The target was a Holliday junction resolvase from Bacillota: MVGDDALYRLVIPGRPVPAVRMTQRGKFVSSAAKRYLVYKNQVAWAAKQARIRPVEGPVEVEGVVYIHGLREGDADNYAKTILDGLNGVAWVDDRQVRRLIIEKRKVDTAAGERAEIIIRSYRG

The starting design was a minibinder of 88 residues: MSIEEIKRRLLEKGRREMPPEAFEAFREVMELLVNGQAERILRVIESGAVSPEEVLRLTFRRVISDAAEAYEGDPGIAEFLRALARRQ

Predicted structure:
Amino acid sequence: MVGDDALYRLVIPGRPVPAVRMTQRGKFVSSAAKRYLVYKNQVAWAAKQARIRPVEGPVEVEGVVYIHGLREGDADNYAKTILDGLNGVAWVDDRQVRRLIIEKRKVDTAAGERAEIIIRSYRG
Amino acid sequence: MSIEEIKRRLLEKGRREMPPEAFEAFREVMELLVNGQAERILRVIESGAVSPEEVLRLTFRRVISDAAEAYEGDPGIAEFLRALARRQ
């Protein structure tokens, strides 16, 4: 096997949104929760548009999120959004994800904000 | 198939399968997710990447799961929706 062994590569343009704790105060879904749900589903549909199909067996997921400015979420919450968006699209059972690599990077402008995702077979 | 038709079919299925309180939670989240991604959903269908029927199936399941998550503060609604999602 020569070169890159990625099964899929995906780029999600726009500001990445970290997962948030779902807090329902009374009967109201917060603005942060709405942004998270929308972005998570953008990941899912981008993967479908890229014709990603469920991978059999163990996988490794690498995500790099590019954020402009001082306000940013925690790396694990960005990873959760990406994994939840790909669940049922890139794999049927999230326990298939054996290795997760997540990185936060700064970019100089809002136009550079994005998520870059690589899905690979995991071989231990 | 149009976004309006997708929403109509999702609502019809939701009404059949859910009691009123769960259906309203489902409807709120369905509107959010479908309206927020309308152009991408249509492009996926137009490209042939996913059939319209598969779009309906995937969207129904994901909206249920997301609504259950959004309504964790109401265990009756959340537990019903999680159980329904497992049957999809």

The site centred on a target helix running from about K34 to Q49, with flanking loops. Binder helix 2 lay against target L37, V38 and W45, while binder helix 3 brought charged side chains to a polar patch around target K40, N41 and D84. All structures and binding outcomes here are computed predictions, with no affinity measurements behind them.

The first trial, L58F, replaced a leucine in binder helix 3 that rested against target K48. Predicted affinity increased, and the mutant became the incumbent. The phenylalanine reached target A44, W45 and V89 as well as K48, and binder R62 gained a hydrogen bond to the backbone of target G85. The ring probably filled a nonpolar recess that leucine had left partly empty.

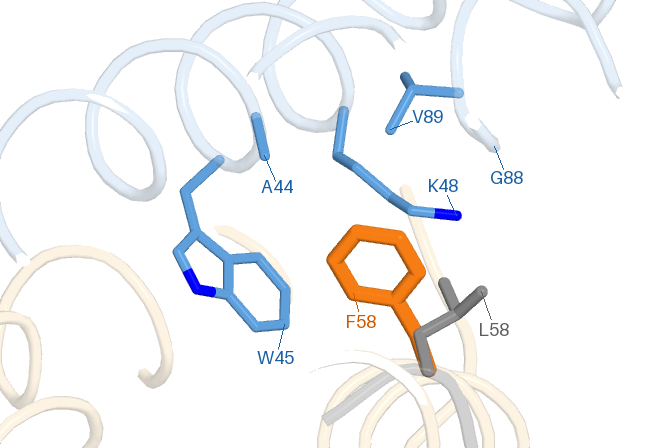
L58F near target A44, W45, K48 and V89, with the old side chain gray, the new one orange and target residues blue. These views use one predicted model apiece and draw its polar contacts as dashes; the text follows the consensus of the predictions, so the two can differ.

V44E put a charge in binder helix 2, where valine had touched target W45 and Q49. Predicted binding was unchanged, and valine stayed. The glutamate formed a salt bridge with target R51, but binder S47 and A49 lost their contacts with that arginine, so the gain may have been cancelled.

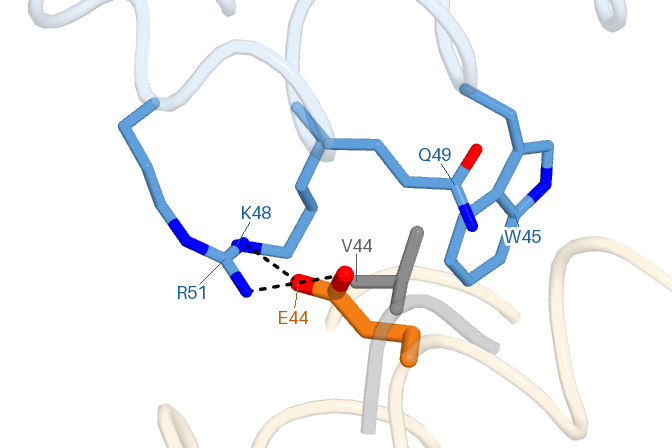
V44E beside target W45, K48, Q49 and R51.

In helix 3, A70I enlarged an alanine that only grazed target M22, Q24, G26 and V29. The design ranked level with the incumbent and was set aside. Isoleucine settled against target M22, V29 and L37, but extra nonpolar contact at this edge was apparently worth little.

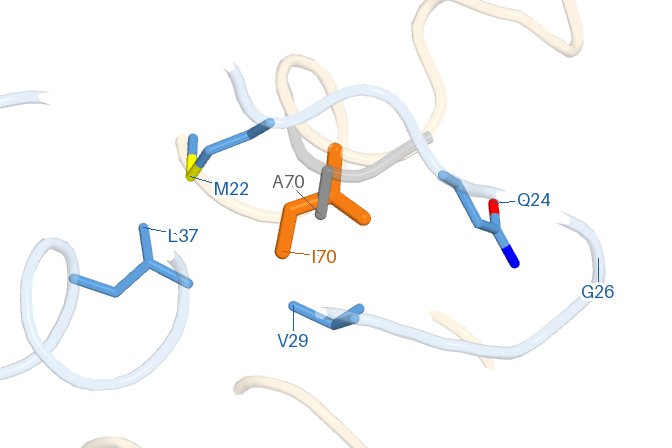
A70I among target M22, Q24, V29 and L37.

Binder L32, lying against target K34, L37 and V38, was next changed by L32F. Predicted affinity held steady, and leucine was retained. The ring reached target F28 while giving up target L37, which suggested an even exchange of hydrophobic surface.

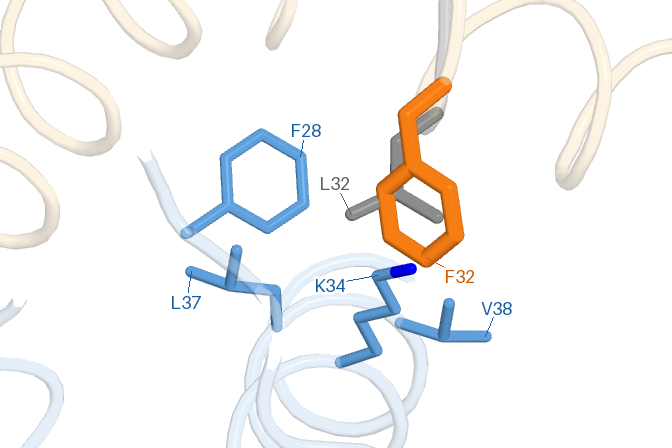
L32F with target F28, K34, L37 and V38.

Y71H shrank the aromatic residue in helix 3 that leaned on target G26. The ranking hardly moved, and the incumbent stood. Histidine found no lasting partner on the target, implying that the tyrosine's contact had contributed little.

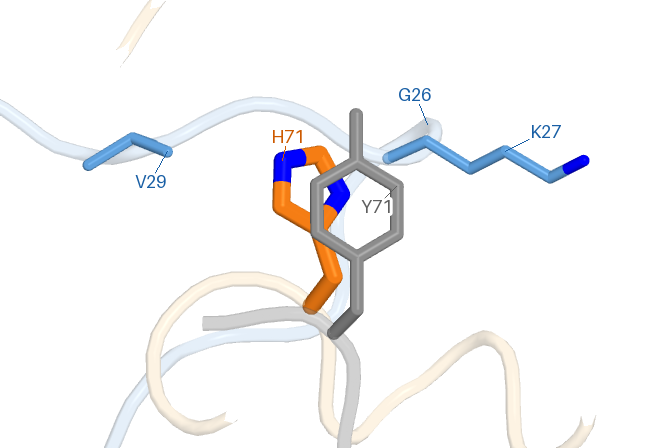
Y71H next to target G26, K27 and V29.

Q37M exchanged a binder amide, lodged against target Q42 and W45, for a thioether. It left predicted binding unaltered and was not kept. Methionine held both contacts and added target N41, apparently serving as a near equivalent of the similarly flexible glutamine.

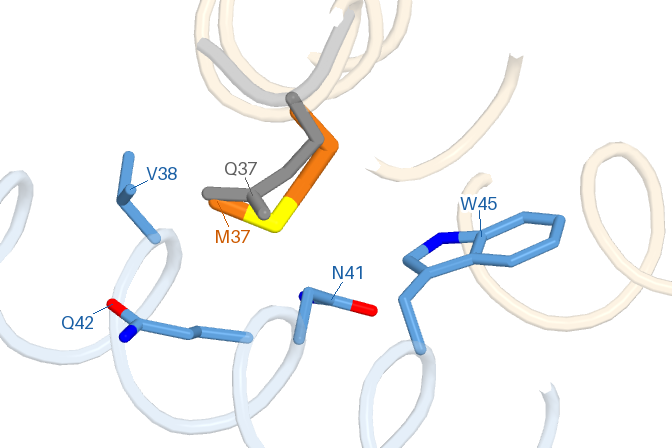
Q37M facing target V38, N41, Q42 and W45.

V44H returned to the binder valine beside target W45 and Q49. This mutation was predicted to impair binding and was rejected. Histidine added contact with target K48, but hydrogen bonds from binder S47 to target R51 and from binder R62 to target D84 disappeared. The rigid ring may have nudged the binder out of position.

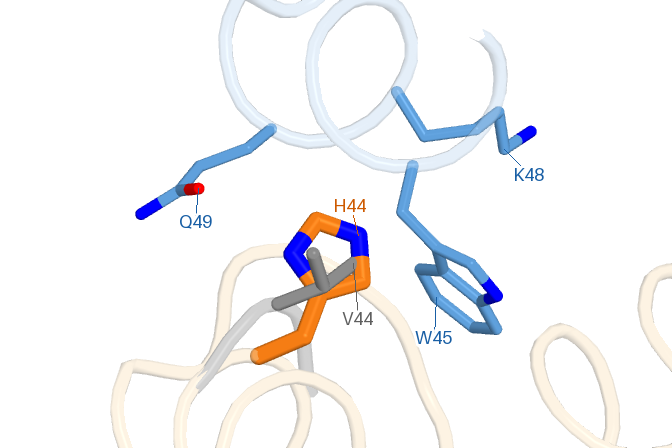
V44H against target W45, K48 and Q49.

V44A instead trimmed the same valine at target W45 and Q49. The result ranked alongside the incumbent, which remained. Alanine kept only target Q49, and the hydrogen bonding around target N41 was rearranged. Removing bulk here seemed easier to accommodate than adding a ring.

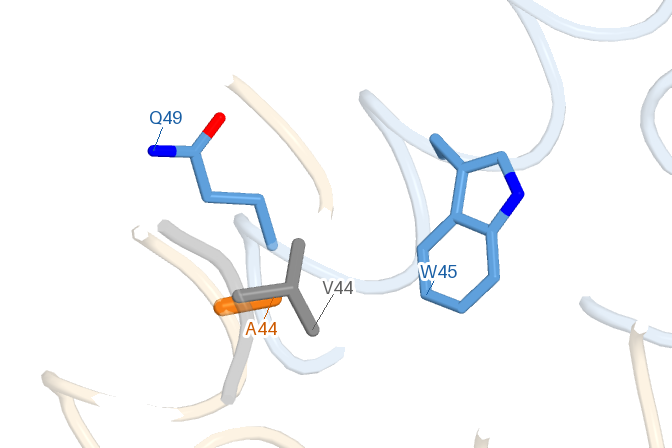
V44A with target W45 and Q49.

E54L removed a helix 3 glutamate that formed a salt bridge with target K48. There was no appreciable change in predicted affinity, and the mutation was dropped. Leucine made no persistent target contact, so the ion pair had probably been worth little, as is common for charges exposed to water.

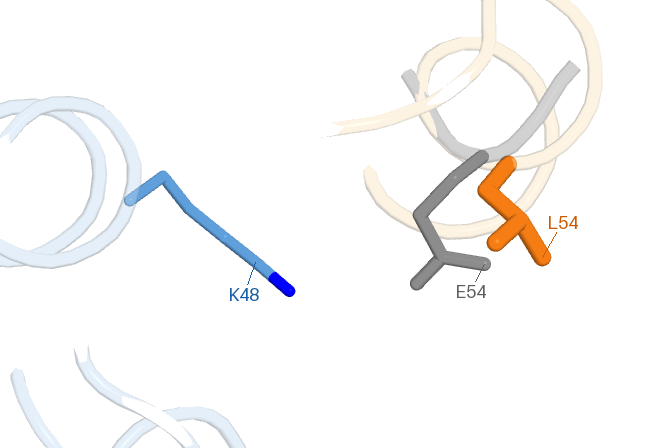
E54L near target K48.

The next trial combined R62H and A70Q. Binder R62 had hydrogen-bonded to target N41 and the backbone of target D84, G85 and N87, whereas binder A70 merely brushed the loop around target V29. The pair ranked far worse and was discarded. Histidine made none of those hydrogen bonds, while glutamine lay against target V29 and L37. Loss of the arginine, whose long side chain can donate to several carbonyls at once, was the likelier cause, although neither mutation was tested alone.

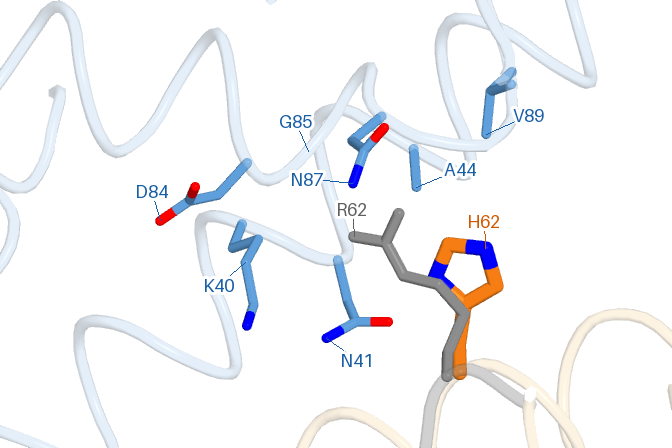
R62H with target N41, D84, G85 and N87.

E28Q neutralized a helix 2 glutamate at the fringe of target K27. Predicted binding was unaffected, and the incumbent was kept. Glutamine remained just as loosely engaged, suggesting that the charge had done little there.

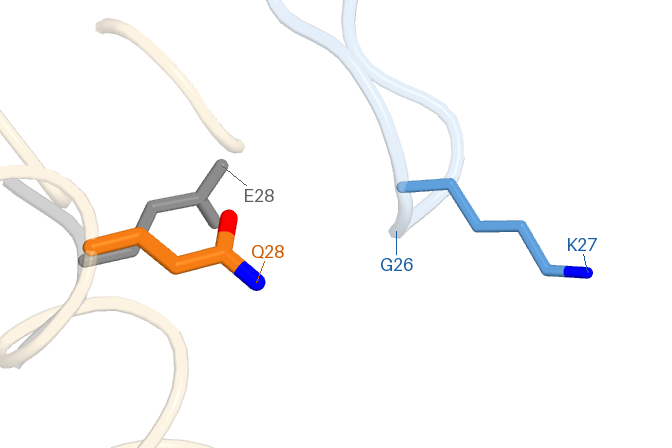
E28Q beside target G26 and K27.

R40M and R43K came together in helix 2. Binder R40 had lain across target W45 and A46 and hydrogen-bonded to target Q49, which binder R43 scarcely reached. The double mutant ranked about the same and was not adopted. Methionine retained only target W45, and lysine stayed marginal, so the hydrogen bond appeared dispensable.

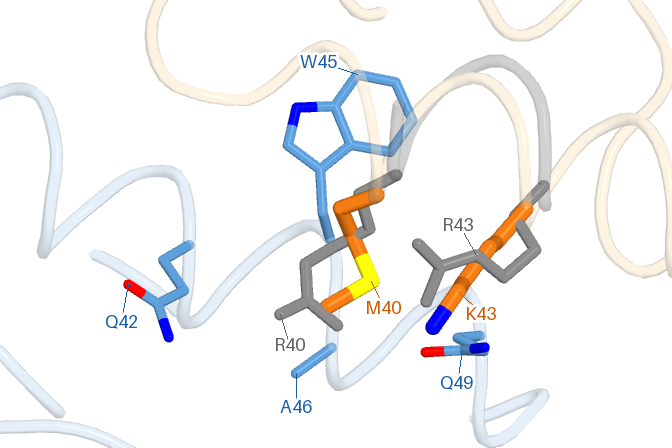
R40M and R43K near target Q42, W45, A46 and Q49.

Y71F took the hydroxyl from the binder tyrosine adjoining target G26. It was predicted neither to stabilize nor to destabilize the complex, and tyrosine stayed. The ring shifted its contact to target K27, consistent with a permissive position on the rim.

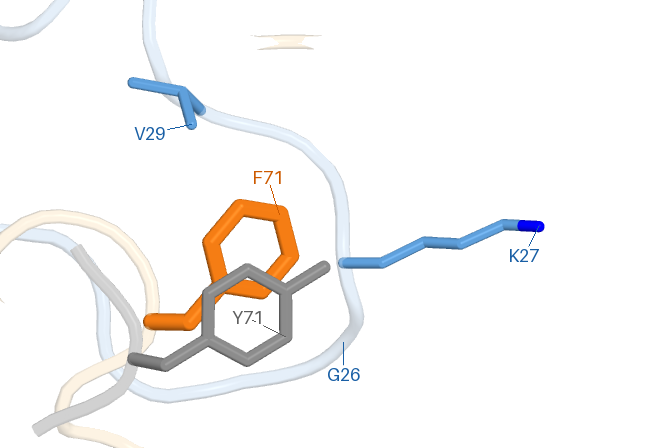
Y71F by target G26, K27 and V29.

F58V shortened the binder residue that spanned target A44, W45, K48 and V89. Predicted affinity decreased sharply, so phenylalanine was retained. Valine touched only target K48, as leucine had. Both aliphatic residues evidently failed to fill the recess, and valine's weaker preference for helices may have added to the cost.

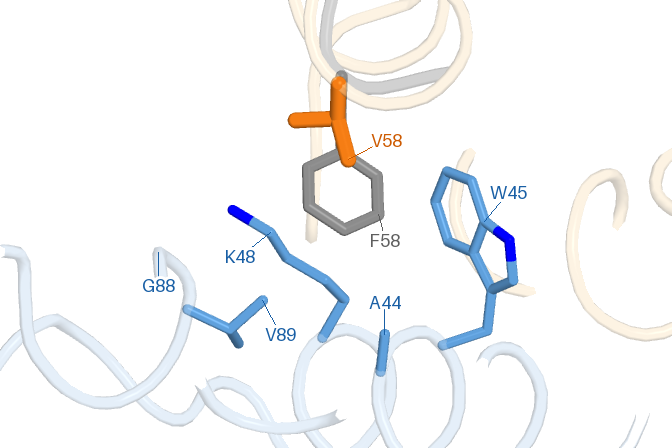
F58V amid target A44, W45, K48 and V89.

Q37L was then paired with V50W. The binder glutamine had contacted target Q42 and W45, and the valine, in the loop between helices 2 and 3, had only skimmed target K48. Predicted binding improved, and both mutations entered the incumbent. Leucine covered target V38, N41, Q42 and W45. Tryptophan lay against target K48 and R53 and hydrogen-bonded to the K48 backbone, while the backbone of binder A49 gained a hydrogen bond to target R53. Binder F58 lost touch with target A44. Broader packing at either mutated position could explain the gain, and their shares were not separated.

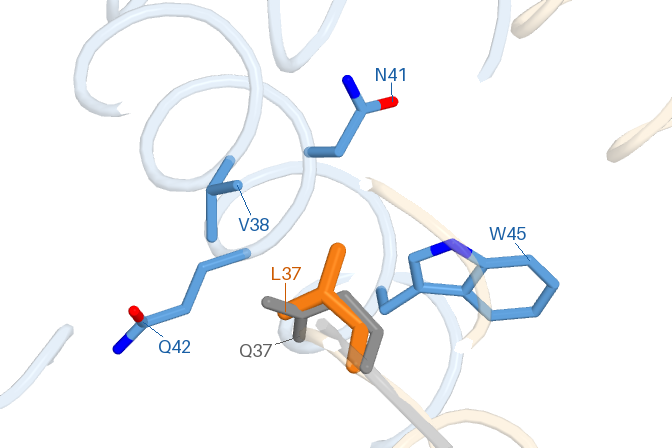
Q37L opposite target V38, N41, Q42 and W45.

R62S and E69V altered two charged residues of helix 3. The arginine had bonded to target N41 and the backbone of target D84, G85 and N87. The glutamate had touched target M22, hydrogen-bonded to target Y36 and paired with target K40, though close to the like charge of target D84. Together the mutations were predicted to destabilize the complex, and neither was kept. Serine hardly reached target N41, and valine held only target M22. The lost polar bonds presumably outweighed any relief of repulsion, but the cost could not be assigned to one position.

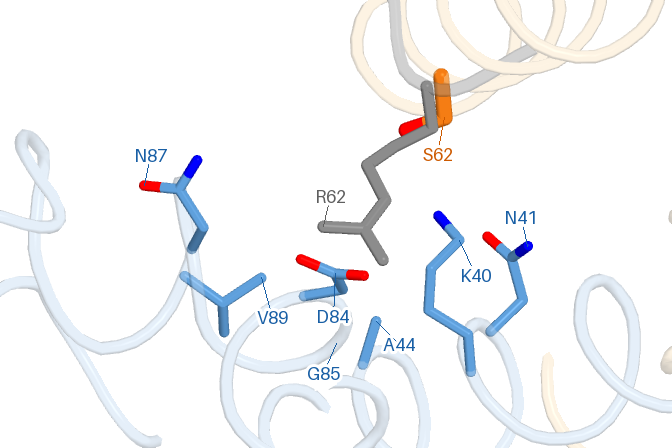
R62S near target N41, D84, G85 and N87.

V44I added a methyl group to the binder valine, which now sat against target W45, K48 and Q49. The design ranked worse, leaving the incumbent in place. Isoleucine kept the same partners, but binder R40, R43 and S47 lost contacts with target Q42, Q49 and R51, respectively. The position may have had little room for added branched or ring-shaped bulk, whereas flexible glutamate could bend away. The lost S47 hydrogen bond was not a sufficient explanation, since V44E had shed it without penalty.

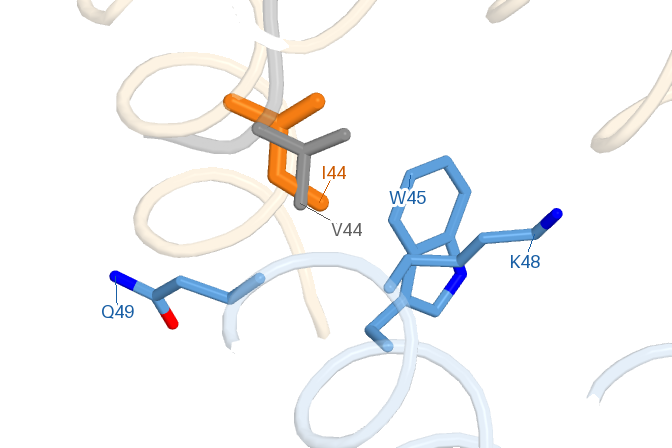
V44I among target W45, K48 and Q49.

R40P placed proline in helix 2, where the arginine had touched target Q42 and W45 and hydrogen-bonded to target Q49. Predicted affinity was essentially unchanged, and the mutation was not carried forward. Proline made only glancing contact with target W45, but binder R43 took over the bond to target Q49 and binder F58 regained target A44. These shifts may have compensated, although they did not explain why a helix-breaking residue was tolerated.

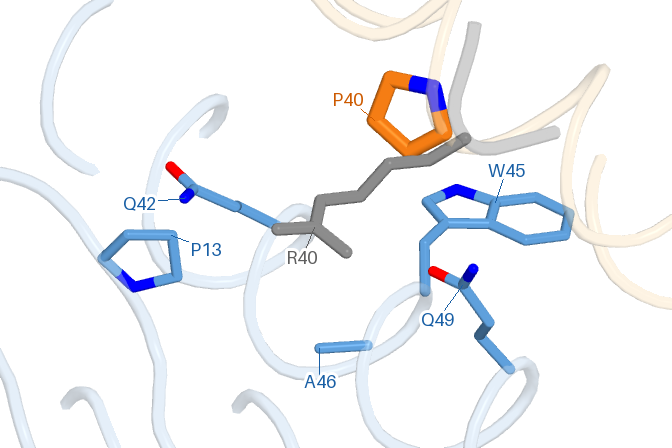
R40P with target Q42, W45, A46 and Q49.

The best design carried Q37L, V50W and L58F, ranked far better than the start, and had a confidently predicted interface: MSIEEIKRRLLEKGRREMPPEAFEAFREVMELLVNGLAERILRVIESGAWSPEEVLRFTFRRVISDAAEAYEGDPGIAEFLRALARRQ

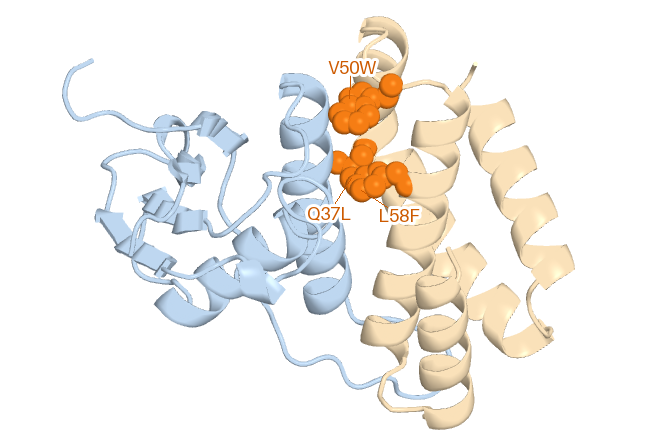
The final complex, with the target pale blue, the binder pale orange and the side chains that differ from the start as orange spheres.

The predictions favored a binder that surrounded target W45 and K48 with well-fitted nonpolar side chains. The clearest preference was for phenylalanine at binder position 58, reaching toward target V89. Leucine at binder 37 and tryptophan at binder 50 were favored as a pair. On the polar side, the models favored keeping binder R62 against the target backbone at D84, G85 and N87, although it was only ever replaced alongside another residue. Acidic binder D66 and E69 paired with target K40, but their individual worth was not established.

The changes to avoid, by these predictions, were a smaller aliphatic residue at binder 58, probably a shorter side chain at 62, and histidine or isoleucine at 44, where valine sufficed. Binder positions 28, 32, 40, 43, 54 and 71, and position 70 when changed alone, tolerated the substitutions tried but offered no predicted gain.